Client: Which surface does this minibinder cover? Its target is a Pseudomonas transcription factor zinc-finger domain-containing protein.

Target: MLMTLDCPRCQQGHIRPMRIISTQELIWVCEECEASWVSQNAISKNSFEDYGTVMESKGLKPLWSELEPQ

Starting binder: NRRERRARRTLRLLRRIHEAAGDRITEREVTAILAILKRLVNEHPGVPAVFREWRLVRRPARRKFDELMERRYAREARAAQ

Structure prediction before any mutation:
């Protein structure tokens, strides 16, 4: 059984590791509030970015269809 | 709690707005709804009663946002040819 990662930003959602299809990079994203992190060890309430903002900064579409689960 | 009641009232209003607009909702309108939702989750972290209603508003708005963005990207791709 996979371990559940609780989101520290919203305290209600689960964080899932995802792969950005176009770049193959990994990103950890809360399924509800969309707070995101570059690694599991980086997850904290003090250092998240918004998923849409991260994708736009990479020149990528801020859409769920750009991700696939790990 | 007065803050919680106001937040829940806002959420119910946003839900009614989206339901009334239906398929006519615009990208600008759904983007505004999502921006308000982000502010509310920041103001009420870990409050289950607020989050339950928050999720009911966010999920259909986020799905519609993705749908509308895909349509816009497709139009832009055609226009660039």
């Amino acid at each position: 059984m996979l371990m559940t990662l609780d989101c520290p930003r919203c305290q209600q959602g689960h964080i899932r590791p995802m792969r950005i299809i176009s770049t193959q990079e990994l990103i950890w994203v809360c399924e509800e509030c969309e707070a995101s992190w570059v690694s599991q060890n980086a997850i904290s309430k003090n250092s998240f970015e918004d998923y849409g903002t991260v994708m736009e900064s990479k020149g990528l579409k801020p859409l769920w269809s750009e991700l696939e689960p790990q | 709690n007065r803050r919680e009641r106001r937040a829940r009232r806002t959420l119910r209003l946003l839900r009614r707005i989206h339901e009334a607009a239906g398929d006519r909702i615009t990208e600008r309108e759904v983007t505004a709804i999502l921006a308000i939702l982000k502010r509310l989750v920041n103001e009420h972290p870990g409050v289950p009663a607020v989050f339950r209603e928050w999720r009911l508003v966010r999920r259909p708005a986020r799905r519609k946002f993705d749908e509308l963005m895909e349509r816009r990207y497709a139009r832009e791709a055609r226009a660039a040819q």

Consultant: Mostly loops: target Arg9 to Gln12, an acidic patch around Glu32 and Glu34, Asp50, and Lys61 to Ser65. All structures and outcomes here are computed estimates, not measurements. Each variant mutates the template, the best binder so far, and the contact partners I name are the target's.

Client: Is arginine in place of Ala20, with alanine in place of Pro45, a gain or a loss? Only Pro45 meets the target, grazing Arg9, Cys10 and Gln11.

Consultant: A predicted gain, so this becomes the template. Ala45 grazes the same residues, Arg20 makes no lasting contact, and binder Val41 adds packing against Arg9, which may help.

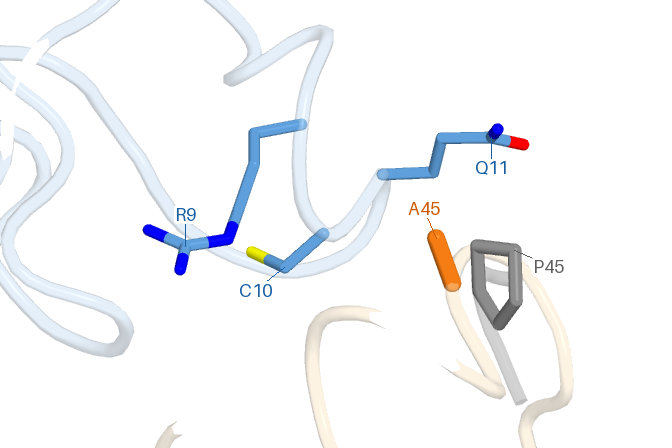
Alanine in place of Pro45 near target Arg9, Cys10 and Gln11, with the old side chain gray, the new orange and the target blue. These views use one predicted model apiece and draw its polar contacts as dashes; some don't hold up in repeat predictions, and the text doesn't count them.

Client: Does arginine in place of Lys38, with tyrosine in place of Arg58, make it stickier? Lys38 forms a salt bridge with target Asp50, and Arg58 with Glu32 and Glu34.

Consultant: No, less sticky in the model. Arg38 keeps its bridge, while Tyr58 hydrogen-bonds to Glu34 but, being neutral, loses both bridges, the likelier cost.

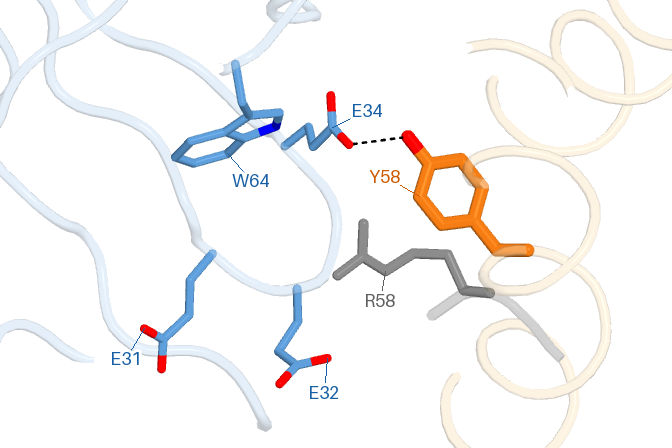
Tyrosine in place of Arg58, near target Glu32 and Glu34.

Client: Suppose glutamine replaces Ala45, threonine Arg59, methionine Phe65 and leucine Tyr73. Ala45 grazes the target's Arg9 loop, Arg59 pairs with Glu32, and both rings rest on Leu63. Would binding be poorer?

Consultant: Yes, far poorer, by prediction. No reliable binding arrangement emerges, so contacts cannot apportion blame.

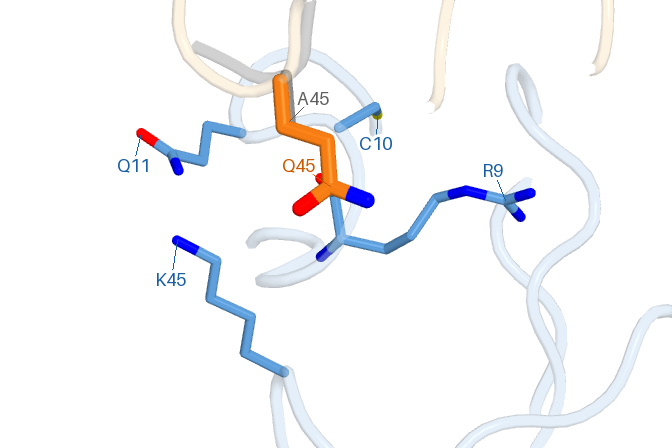
Glutamine in place of Ala45, overlaid on the template's pose near target Arg9 to Gln11.

Client: Is serine in place of Asn42, with methionine in place of Phe51, a gain or a loss? Asn42 hydrogen-bonds to target Arg9; Phe51 touches Cys10, Gln12 and Glu32.

Consultant: Seemingly a wash in the model, so the template stays. Ser42 keeps the bond and Met51 retains only Gln12, suggesting the ring is dispensable.

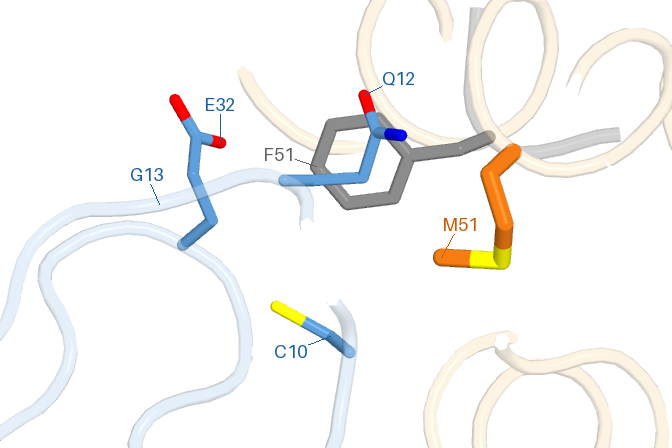
Methionine in place of Phe51, near target Cys10, Gln12 and Glu32.

Client: Is it stickier with histidine in place of Phe51, phenylalanine for Arg58, asparagine for Arg59 and leucine for Arg62? All four touch the target's acidic patch.

Consultant: No, far less sticky as computed, with no dependable placement. Removing three positive charges facing glutamates is a plausible cause.

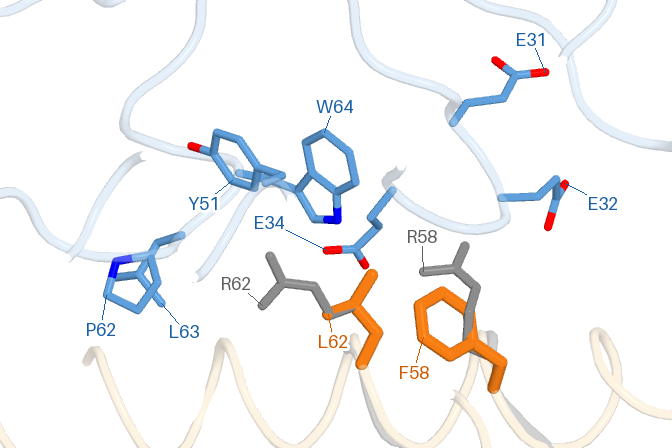
Leucine for Arg62 and phenylalanine for Arg58, overlaid on the template's pose near target Glu32, Glu34 and Trp64.

Client: Suppose tyrosine replaces Asn42, proline Asp66, and histidine both Arg62 and Tyr73. Asn42 meets target Arg9, Arg62 meets Glu34, and the other two meet Leu63. Would binding suffer?

Consultant: Yes, severely, the model predicts, and the complex is uncertain. Proline may disrupt the binder's third helix, while histidine probably forfeits Arg62's salt bridge.

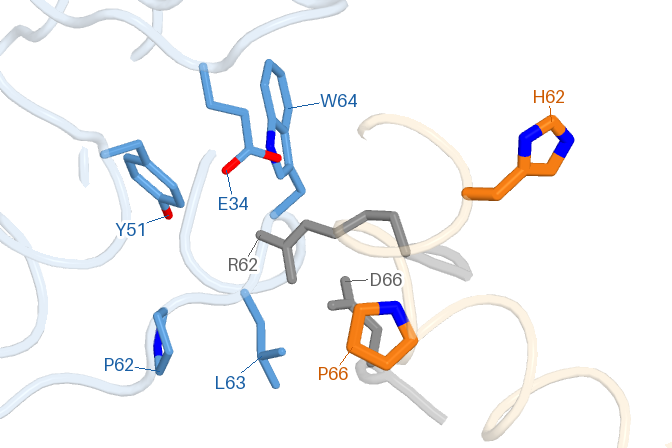
Histidine for Arg62 and proline for Asp66, near target Glu34, Leu63 and Trp64.

Client: Gain or loss for glutamine in place of Val41 and histidine in place of Ala45? Val41 sits against target Arg9, Cys10 and Cys33; Ala45 brushes the Arg9 loop.

Consultant: A predicted loss. Gln41 keeps only Cys33, and His45 skims Arg9. A polar amide probably suits this cysteine surface poorly.

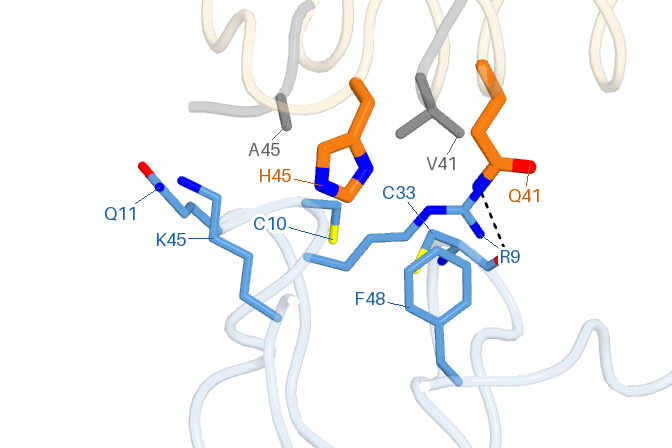
Glutamine for Val41 and histidine for Ala45, near target Arg9, Cys10 and Cys33.

Client: Does methionine in place of that same Val41, with glutamate in place of noncontacting Arg6, make it stickier?

Consultant: Yes, stickier by prediction, and both join the template. Met41 touches valine's three partners. Its flexible, nonpolar chain may fit better, but the contacts don't explain the gain.

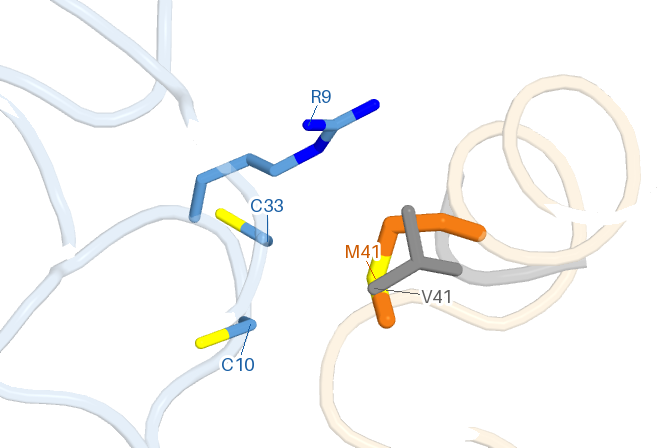
Methionine in place of Val41, near target Arg9, Cys10 and Cys33.

Client: Suppose serine replaces Thr26, which lacks target contact, and histidine replaces Arg58 at the acidic patch. Is that a poorer binder?

Consultant: Yes, a much poorer one is expected, with no convincing pose. Histidine is probably too short and too seldom charged to hold the glutamates.

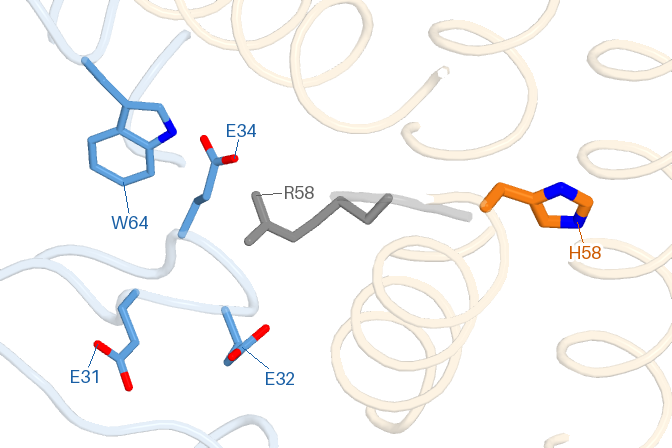
Histidine in place of Arg58, overlaid on the template's pose near target Glu32 and Glu34.

Client: Is lysine in place of Arg58, with asparagine in place of Arg62, a gain or a loss? Both arginines pair with target Glu34 and hydrogen-bond to its chain's backbone.

Consultant: A large predicted loss, without a trustworthy complex. One lysine apparently cannot stand in for two arginines, though neither mutation is isolated.

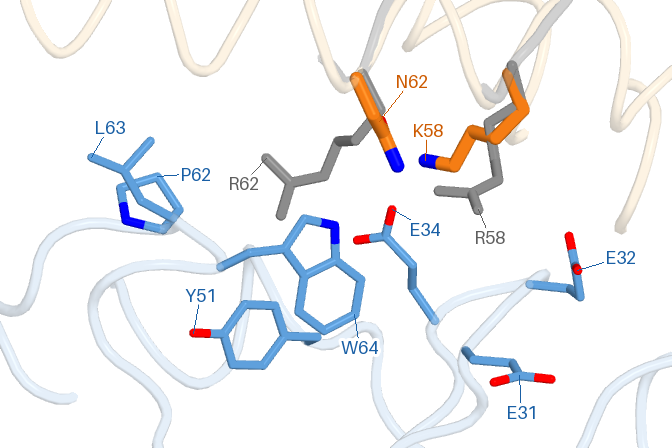
Lysine for Arg58 and asparagine for Arg62, overlaid on the template's pose near target Glu32, Glu34 and Pro62.

Client: Is it stickier with isoleucine in place of Leu11, glutamate for Leu13, phenylalanine for His44 and leucine for Phe51? Only Phe51 touches the target, at Gln12 and Glu32.

Consultant: Yes, stickier as modelled, and all four carry forward. Leu51 lies against Cys10 and Gln12, while the other three stay out of contact. Binder Arg55 gains a bond to Gln12's backbone and packing against Glu32, perhaps offsetting Arg58's lost Glu32 bridge.

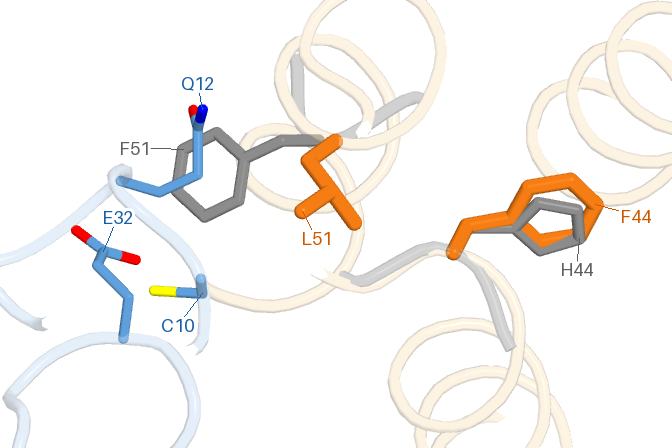
Leucine for Phe51 and phenylalanine for His44, with target Cys10, Gln12 and Glu32.

Client: Suppose glutamate replaces Arg55 and alanine Arg58, which between them hold target Gln12, Glu32 and Glu34. Would binding be poorer?

Consultant: Yes, predicted binding falls sharply, with no credible placement. Glu55 likely repels the acidic patch, and Ala58 offers it no charge.

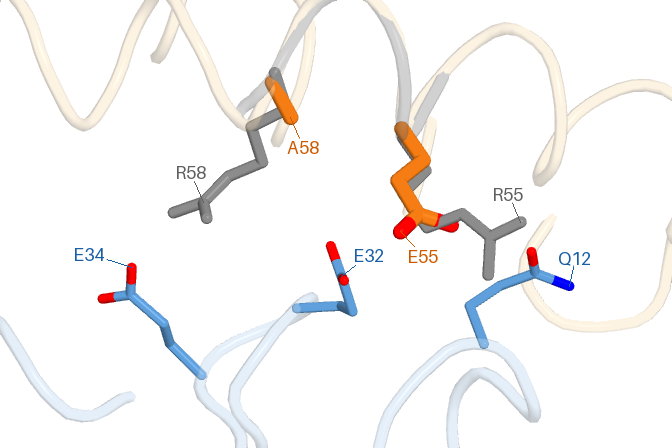
Glutamate for Arg55 and alanine for Arg58, overlaid on the template's pose near target Gln12, Glu32 and Glu34.

Client: Gain or loss with alanine in place of Lys38, valine for Met41, proline for Ala45 and serine for Glu53? Lys38 pairs with target Asp50, Met41 covers Arg9 and the cysteines, Ala45 brushes Arg9, and Glu53 has no steady partner.

Consultant: A large computed loss. Ala38 abandons Asp50, Val41 misses Cys33, and contacts with Leu63 and Trp64 thin out; these losses probably add up.

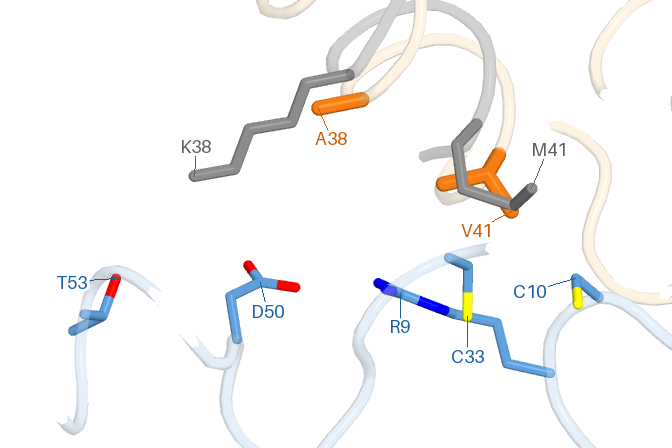
Valine for Met41 and alanine for Lys38, near target Cys10, Cys33 and Asp50.

Client: Is it stickier with leucine in place of Glu13, phenylalanine for both His18 and Leu51, and valine for Met41? Only Met41 and Leu51 touch the target, around Cys10.

Consultant: No, less sticky by prediction. Phe51 regains Glu32, but Val41 merely skims its partners and binder Arg55 loses its backbone bond to Gln12, possibly explaining the decline.

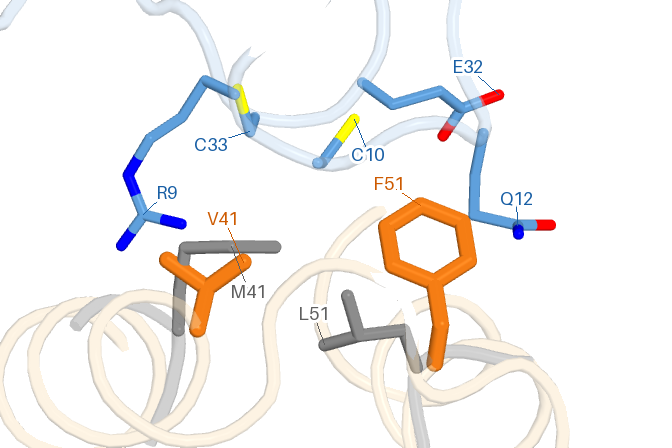
Phenylalanine for Leu51 and valine for Met41, near target Cys10, Gln12 and Cys33.

Client: Suppose glutamine replaces Leu51, which meets target Cys10 and Gln12, and asparagine replaces Arg58, which holds Glu32 and Glu34. A poorer binder?

Consultant: Yes, far poorer in the model. Gln51 keeps only Gln12, and Asn58 hardly reaches the glutamates, suggesting that length and charge matter there.

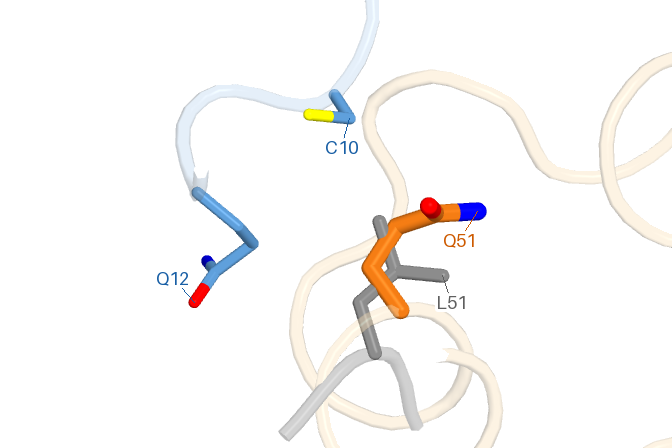
Glutamine in place of Leu51, near target Cys10 and Gln12.

Client: Is tyrosine in place of Arg59, with histidine in place of Met69, a gain or a loss? Arg59 pairs with target Glu32; Met69 rests on Leu63.

Consultant: A large predicted loss. His69 still touches Leu63, but Tyr59 trades the salt bridge for a hydrogen bond and packing. Binder Arg55 and Arg58 also lose their bonds to the target's backbone, so the whole network may loosen.

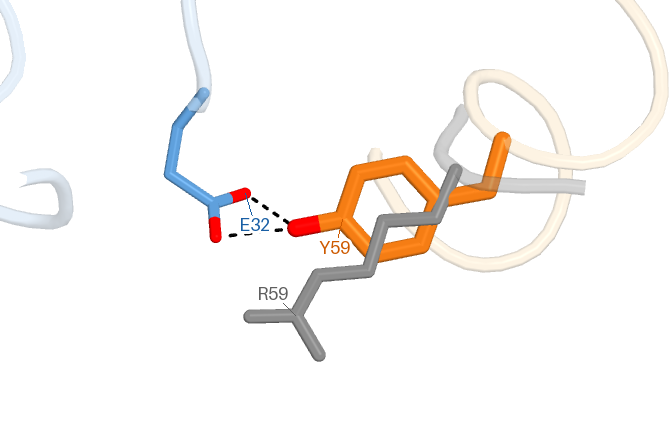
Tyrosine in place of Arg59, near target Glu32.

Client: Which design is best overall?

Consultant: The template carrying Glu6, Ile11, Glu13, Arg20, Met41, Phe44, Ala45 and Leu51. It is predicted to bind far better than the start, with a confidently modelled interface.

Final binder: NRREREARRTIRELRRIHERAGDRITEREVTAILAILKRLMNEFAGVPAVLREWRLVRRPARRKFDELMERRYAREARAAQ

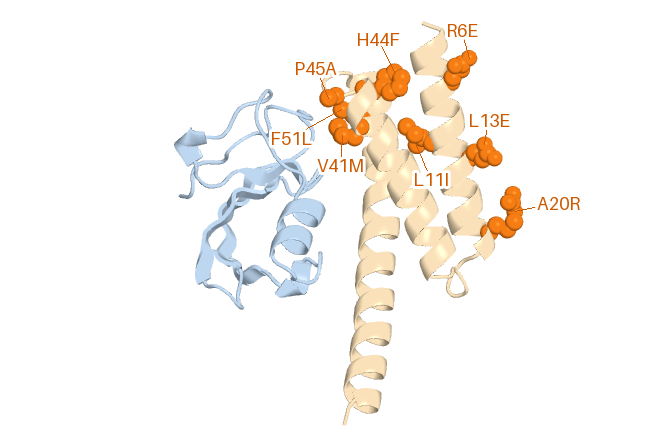
The final complex, with the target pale blue, the binder pale orange and the changed side chains as orange spheres.

Client: What does this target want from a binder?

Consultant: The predictions favor arginines at binder positions 55, 58, 59 and 62, offering charge and hydrogen bonds around target Glu32 and Glu34. They also favor a positive residue at 38 for target Asp50, a hydrogen-bonding one at 42 for Arg9, and nonpolar Met41 and Leu51 beside the target's cysteines. Binder Phe65, Asp66, Met69, Glu70 and Tyr73 surround target Leu63 and seem worth keeping.

They disfavor neutral or acidic replacements for those arginines, a polar residue at 41, and proline within the third helix. Since every variant combines mutations, each single-position preference remains an inference.